Student: The target is dynein light chain, from Protostomia, a small subunit of the motor complex that moves cargo along microtubules. The binder is a nanobody, a single antibody domain that usually grips through three loops, CDR1, CDR2 and CDR3. These are the starting sequences.
Target: MIRDCDMSEEMQKEAVQQAERAVELHTVEKDIAQYIKKQFDKKYSPPWHCIVGQNFGSYVTHESNHFIYFYVGNLAILLFKTG
Starting binder: QVQLVESGGGLVRTGGSLRLSCAASGSLSKHSLSKWYRQAPGLQREWIATITSRGRTFYASSVEGRFTGSRENEETVYLYLNNLEPEDTAVYYCEVLDLDTEESYWGQGTQVTVSS

The two are predicted to dock like this:
């Protein structure tokens, strides 16, 4: 479920797909975040940042059109680009 | 080529329990997500649970603490519905997302009806 998004539809689909893959491949939240960040760095221009958890607050500055906050299950995922 | 069959629905009184199953036939890759949804009359389909191939589970807040997902094996997952309420009345669907092919498979649904 997408809660907040400043990102193209193609990137939105990619973010959800990579997050679903990350959750299948990894159980530790840090490893999930690392997987997603690395996939986005490879496919799009770095640097990307990713935070994964169940209960966190966040406030970040991001590049326009490069921000998404969404859920896979009840796991919150923040993904954004700086620079 | 993958077919899913849900079963285990029925009529149960408030406070009762049911076990739903979702059984796959055909070839799935090793990397898949099994998801449960429900759709009450007049409402949008609602995601309620995800079960990974390794057995990790995620739940919607509306069912957390009452519903439990588990994986029996590569082909079959269960959803245990406990402390059922009339608001849980819906058709329950399973979806399997094959992460290697990116194909999604759906079952026909199983009706759960909770009476007061």
């Amino acid at each position: 479920m997408i809660r907040d998004c400043d990102m193209s539809e193609e990137m939105q689909k990619e973010a959800v797909q990579q997050a679903e893959r990350a959750v299948e491949l990894h159980t530790v939240e840090k490893d999930i975040a690392q997987y997603i960040k690395k996939q986005f760095d490879k496919k799009y221009s770095p640097p990307w940042h990713c935070i994964v958890g169940q209960n966190f607050g966040s406030y970040v500055t991001h590049e326009s059109n490069h921000f998404i906050y969404f859920y896979v299950g009840n796991l919150a995922i923040l993904l954004f680009k700086t620079g | 080529q993958v077919q899913l069959v849900e079963s285990g629905g029925g009529l149960v009184r408030t406070g009762g329990s049911l076990r739903l199953s979702c059984a796959a036939s055909g070839s799935l890759s090793k990397h898949s997500l099994s998801k449960w949804y429900r759709q009450a009359p007049g409402l949008q389909r609602e995601w309620i649970a995800t079960i990974t191939s390794r057995g990790r589970t995620f739940y919607a807040s509306s069912v957390e603490g009452r519903f439990t997902g588990s994986r029996e094996n590569e082909e079959t997952v269960y959803l245990y519905l406990n402390n059922l309420e009339p608001e849980d009345t819906a058709v329950y669907y399973c979806e399997v997302l094959d992460l290697d092919t990116e194909e999604s498979y759906w079952g026909q649904g199983t009706q759960v009806t909770v009476s007061s």
Where on the target does the binder sit?

Tutor: On one face of a helix, with the target's Gln17, Glu20, Arg21, Val23, Glu24 and Leu25 in reach. Beside it lie a loop with His26 and Thr27, and another stretch with Gly73, Asn74 and Leu75. So the site mixes acidic side chains, one basic side chain, and greasy patches. Every structure and every outcome we discuss is computed, and none has been measured in a lab. For the starting binder, the model doesn't settle on one way of docking, so its contacts can't be read reliably. Residues are counted straight along each chain, not by an antibody numbering scheme.

Student: The first round changes CDR2 of the binder: Arg56→Ser. A long, positive side chain becomes a short, neutral one. What happens?

Tutor: The variant ranks worse, so the starting binder remains the best design so far. Neither version has a settled pose, so no contact can be blamed. The swap does remove a positive charge and much of the side chain's reach, and I infer that one or both matter near an acidic site.

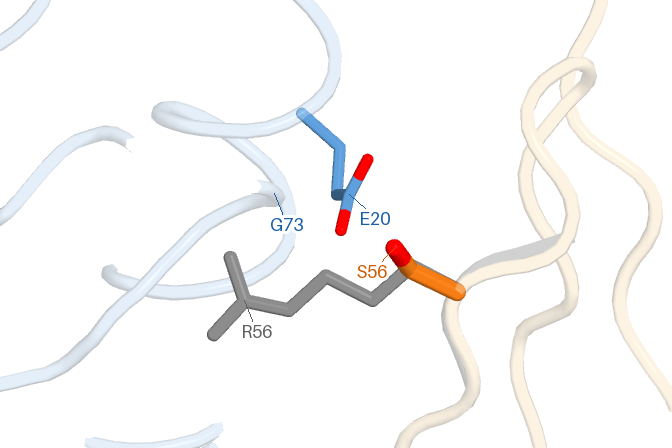
Close-up of Arg56→Ser, with the old binder laid onto the new pose: old side chain gray, new one orange, and the target's Glu20 and Gly73 blue. In every panel, a dashed line is a polar contact in that particular model; the text follows the consensus of the predictions, so the two can differ.

Student: Next is CDR3, with Leu99→Trp on that same starting binder. Does a bigger greasy side chain help?

Tutor: It is less likely to bind, by the model, and the swap is dropped. Again there is no dependable pose before or after. Trp is still hydrophobic but much bulkier than Leu, so size is a plausible reason, though only an inference.

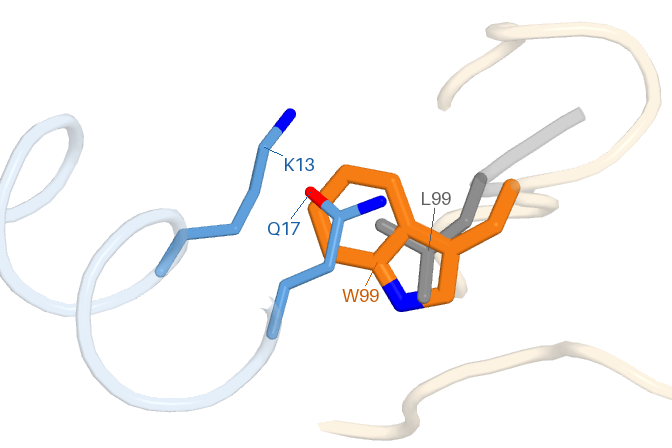
Close-up of Leu99→Trp, with the old binder laid onto the new pose and the target's Lys13 and Gln17 drawn.

Student: Then two swaps at once: Phe58→Ile in CDR2 and Leu99→Gln in CDR3. One loses an aromatic ring, the other turns a greasy side chain polar.

Tutor: Predicted binding is weaker, and neither swap is carried forward. Since they came together, the round can't say which one hurts, or whether both do. Without a settled docking, the contacts don't help to separate them.

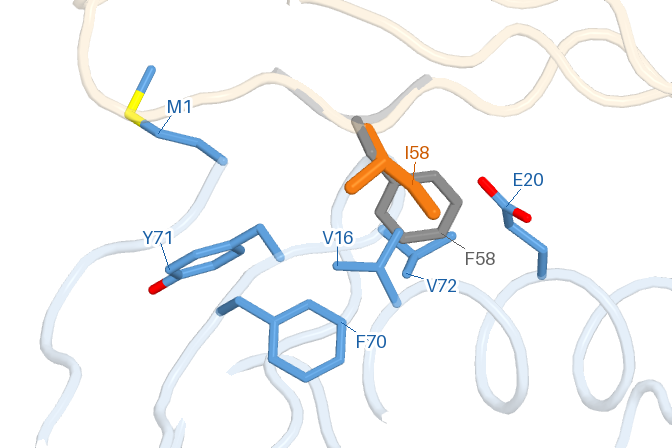
Close-up of Phe58→Ile, with the old binder laid onto the new pose and the target's Met1, Val16, Glu20, Phe70, Tyr71 and Val72 drawn.

Student: What about His31→Tyr in CDR1? That trades one ring for a larger one with a hydroxyl.

Tutor: It is predicted to impair binding, so His31 stays. The model is unsure of the docking both ways, and the contacts leave the result unexplained. What we can say is that an aromatic ring plus a polar group isn't enough to replace His here.

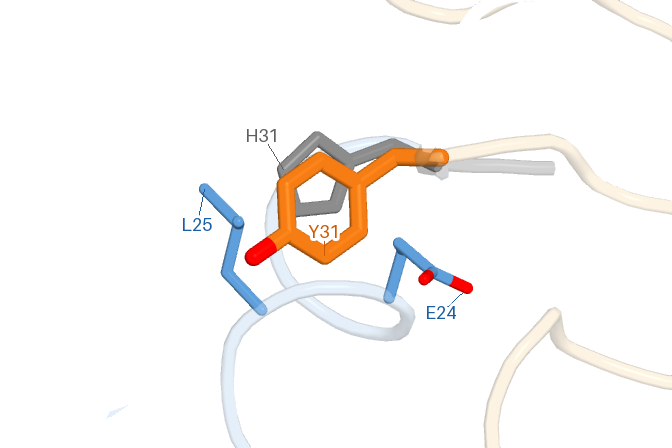
Close-up of His31→Tyr, with the target's Glu24 and Leu25 drawn.

Student: Another pair: Phe58→Tyr in CDR2 with Leu99→Met in CDR3. Both look like mild changes.

Tutor: Mild or not, the pair ranks worse than the best design so far, which is still the starting binder. Tyr keeps the ring and Met stays hydrophobic, so a simple loss of greasiness isn't an obvious cause. The docking is unsettled, and the blame can't be divided.

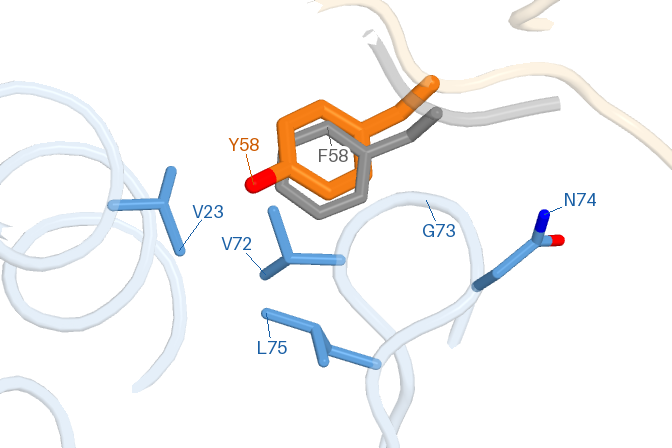
Close-up of Phe58→Tyr, with the target's Val23, Val72, Gly73, Asn74 and Leu75 drawn.

Student: Now a charge reversal in CDR2, Arg54→Glu.

Tutor: The model makes this variant less likely to bind, and Arg54 is kept. No reliable contact is available on either side of the swap. Still, the target's Glu20 and Glu24 make this site partly acidic, so a new negative charge on the binder is probably unwelcome.

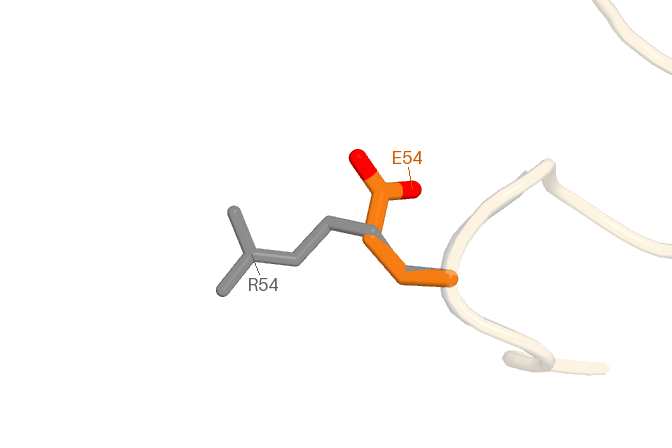
Close-up of Arg54→Glu, with the old binder laid onto the new pose; no target residue is close enough to be drawn.

Student: And Leu33→Tyr in CDR1, a compact greasy side chain made larger and partly polar?

Tutor: Predicted binding is weaker, and the starting binder is still the one to build on. With no settled pose to compare, the extra size and the hydroxyl are both only possible reasons.

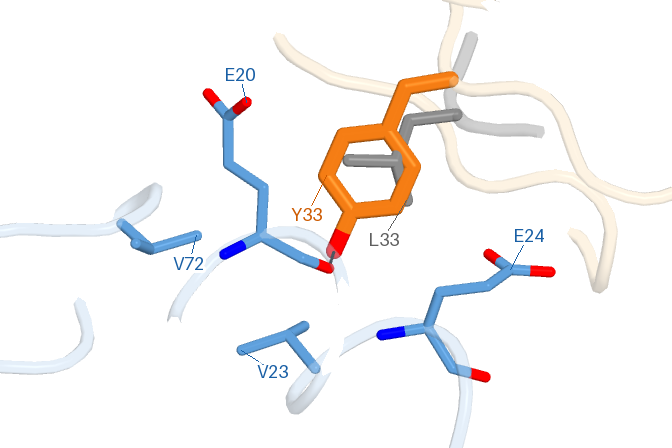
Close-up of Leu33→Tyr on the starting binder, with the target's Glu20, Val23, Glu24 and Val72 drawn.

Student: The next round is Thr57→Val in CDR2. The two side chains are similar in size, but Val has no hydroxyl.

Tutor: This one ranks better and becomes the best design so far. The model now settles on a docking, so contacts can be read from here on. Oddly, Val57 itself has no lasting contact with the target, so the contacts don't explain the gain. Any effect may be indirect, through the loop.

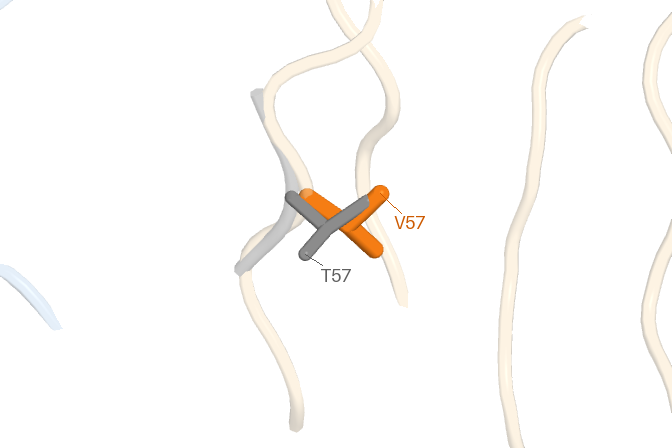
Close-up of Thr57→Val; no target residue is close enough to be drawn.

Student: With Val57 in place, Leu33→Tyr is tried again. Does the new background change the answer?

Tutor: No, and the drop is large: the variant is much less likely to bind, by the model. In the best design so far, Leu33 packs against the target's Glu20. With Tyr33 the confident docking is gone. Tyr is larger and more polar, which may not suit a space that Leu fills. Leu33 stays.

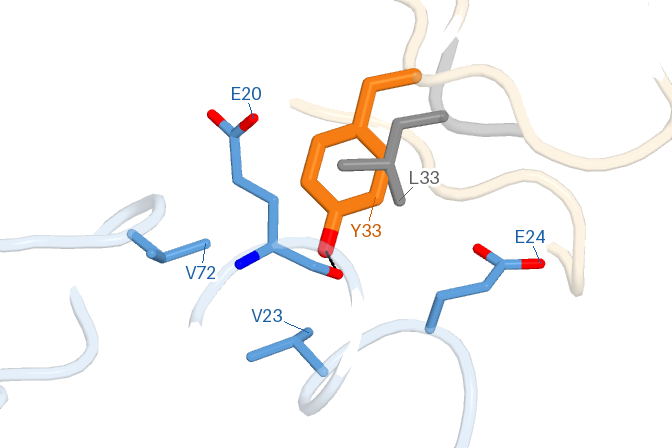
Close-up of Leu33→Tyr on the design with Val57, with the target's Glu20, Val23, Glu24 and Val72 drawn.

Student: Then a double change: His31→Phe in CDR1 and Tyr59→Ala in CDR2.

Tutor: It is predicted to weaken binding badly, and both swaps are dropped. Before, His31 hydrogen-bonds to the target's Glu24 and packs on Glu24 and Leu25, while Tyr59 makes only slight contact with Asn74. Afterwards no docking is trusted. Phe can't form the hydrogen bond that His makes, which may contribute, but the pair doesn't isolate it.

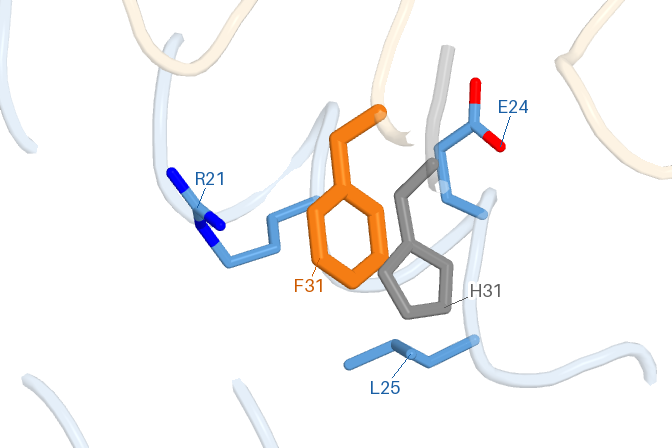
Close-up of His31→Phe, with the target's Arg21, Glu24 and Leu25 drawn.

Student: In CDR3, Glu102→Phe replaces a negative charge with an aromatic ring. How does that fare?

Tutor: Predicted binding is stronger, and Phe102 joins Val57 in the best design so far. The swap gives up a hydrogen bond to the target's Gln17 and a salt bridge with its Arg21. In exchange, the ring packs on those same two residues. My inference is that broad hydrophobic contact is worth more here than the charge pairing.

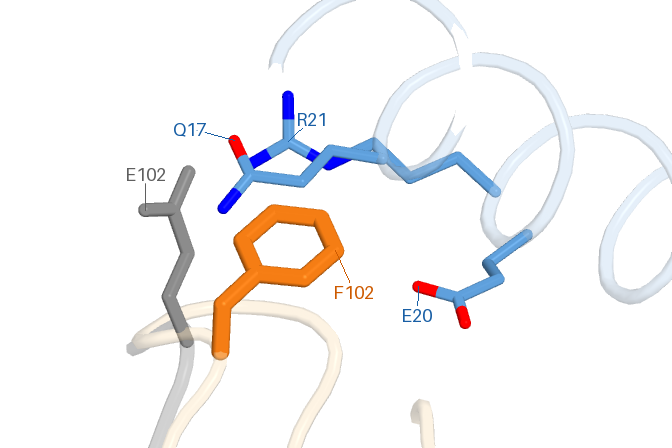
Close-up of Glu102→Phe, with the target's Gln17, Glu20 and Arg21 drawn.

Student: Back to CDR2, with Ser53→Asp, a small polar side chain made acidic.

Tutor: It ranks far worse, so Ser53 remains. Ser53 hydrogen-bonds to the target's Glu24 through both its backbone and its side chain, and with Asp53 the model loses its confident docking. Two negative charges close together repel, which is the likely reason.

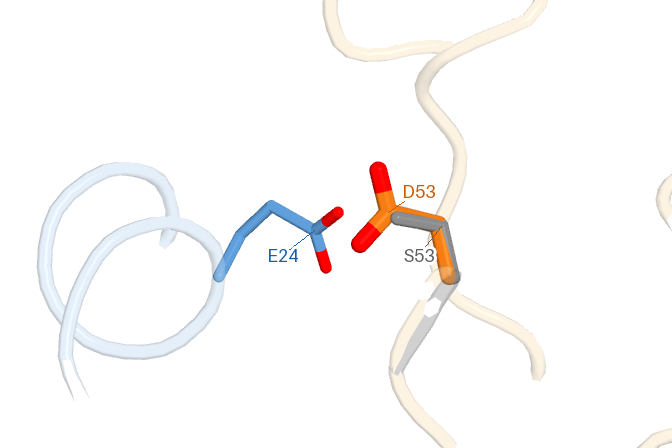
Close-up of Ser53→Asp, with the variant laid onto the earlier design's pose and the target's Glu24 drawn.

Student: Phe102→Tyr adds just a hydroxyl to the new ring. Does that help?

Tutor: The model ranks it worse, and Phe102 is kept. Tyr102 still packs on the target's Gln17 and Arg21, and even gains a hydrogen bond to the backbone of Gln17. The listed contacts therefore don't account for the loss. Perhaps burying a polar hydroxyl costs more than the new bond returns.

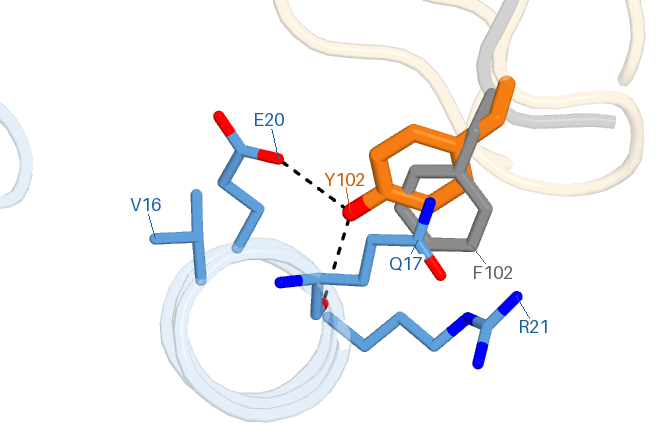
Close-up of Phe102→Tyr, with the target's Val16, Gln17, Glu20 and Arg21 drawn.

Student: Two more together: Ser32→Arg in CDR1 and Ser53→Gly in CDR2.

Tutor: The pair is predicted to improve binding, and both swaps go into the best design so far. Gly53 keeps the backbone hydrogen bond to the target's Glu24 but loses the side-chain one. Arg32, like Ser32, only grazes Glu24, and the binder's Phe58 now also packs on Gly73. A positive charge near Glu24 could help, but nothing here separates the two swaps.

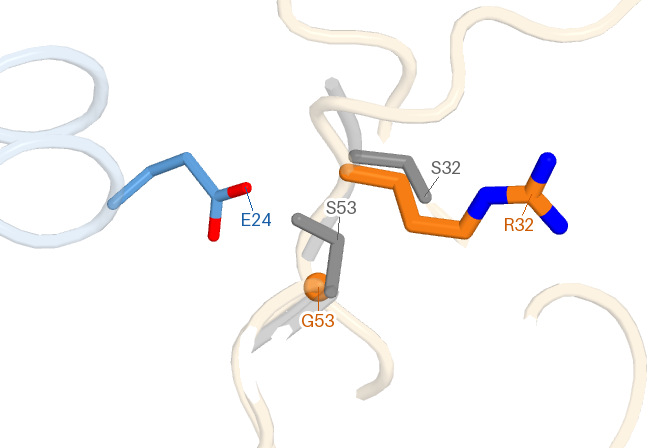
Close-up of Ser53→Gly/Ser32→Arg, with the target's Glu24 drawn.

Student: Next, Lys30→Ile in CDR1 with Phe102→Glu in CDR3, which brings back the original acid at 102.

Tutor: This variant is much less likely to bind, by the model, and neither swap is kept. Glu102 regains its hydrogen bond to the target's Gln17 and its salt bridge with Arg21, and still packs on both. That fits the earlier sign that Phe suits 102 better. Lys30 touches Glu24 only lightly, as does Ile30, but a positive charge is lost there, so the blame may be shared.

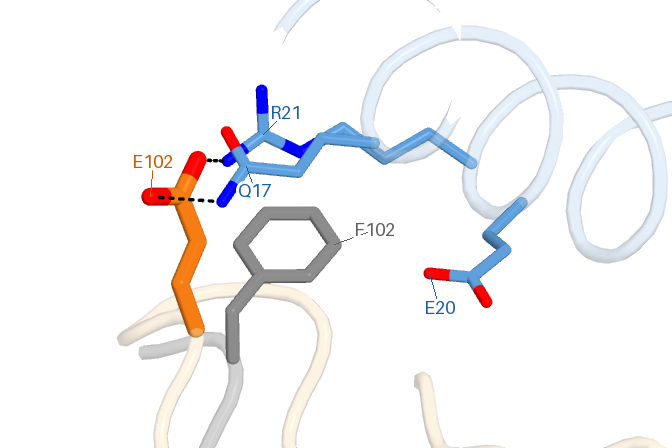
Close-up of Phe102→Glu, with the target's Gln17, Glu20 and Arg21 drawn.

Student: And Gly53→His with Arg56→Gln, both in CDR2?

Tutor: Predicted binding is much weaker, and the best design so far stands. His53 packs on the target's Glu24, but the backbone hydrogen bond from position 53 is gone. Gln56 still packs on Thr27, yet lacks Arg56's hydrogen bond to that residue's backbone. Phe58 also loses its packing on Gly73, while Leu33 gains some on Glu24. The lost hydrogen bonds may outweigh the new packing, though the two swaps can't be told apart.

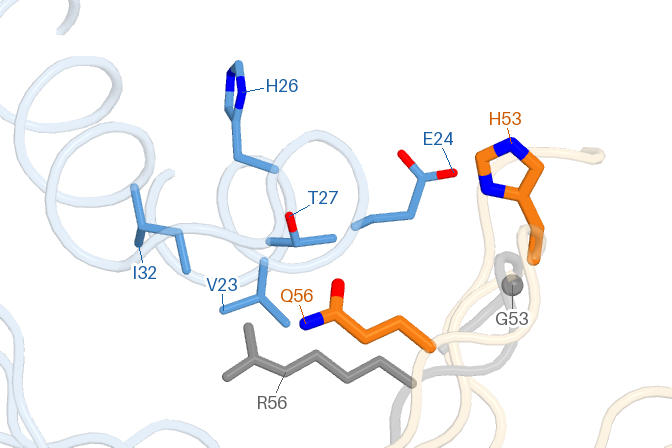
Close-up of Arg56→Gln/Gly53→His, with the target's Val23, Glu24, His26, Thr27 and Ile32 drawn.

Student: So which design finishes on top?

Tutor: The one carrying Thr57→Val, Glu102→Phe, Ser32→Arg and Ser53→Gly. By the model it is much more likely to bind than the starting binder, and its docking is predicted with confidence.
Final binder: QVQLVESGGGLVRTGGSLRLSCAASGSLSKHRLSKWYRQAPGLQREWIATITGRGRVFYASSVEGRFTGSRENEETVYLYLNNLEPEDTAVYYCEVLDLDTFESYWGQGTQVTVSS

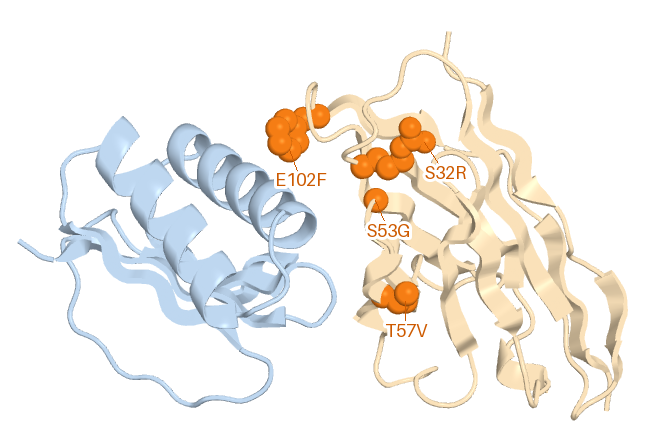
The whole final complex, target pale blue and binder pale orange, with the side chains that differ from the start shown as orange spheres.

Student: What does this target want from a binder, then?

Tutor: The predictions favor a hydrophobic core ringed by well-placed polar and positive groups. In the final design, Leu33, Leu97 and Leu99 pack on the target's Glu20, and Leu99 also reaches Glu24. Keep Leu at 33, since Tyr fails there twice. Keep it at 99 too: Trp alone ranks worse, while Gln and Met were only tried alongside changes at 58. Phe58 packs on Val23, Gly73 and Leu75, so an aromatic, apolar side chain looks right, with the same doubt about its partner swaps. At 102, Phe against Gln17 and Arg21 is favored over Glu and Tyr.

Around Glu24, the binder should offer hydrogen bonds and positive charge. His31 serves there, and neither Tyr nor, in a paired round, Phe replaces it. Position 53 seems to need a small residue that keeps its backbone hydrogen bond. Arg54 packs on Glu24 and bonds to the backbone of Leu25, while Arg56 holds the backbone of Thr27. Lys35 pairs with Glu20, and Trp47 packs on Gly73 and Asn74, but neither was varied.

Above all, avoid adding acids opposite Glu24, as Asp53 does, and avoid trading a snug Leu for something bulkier. Don't count bonds alone, either: at 102, extra polar contacts come with worse predictions. And Val57 is a reminder that a useful swap may touch nothing on the target.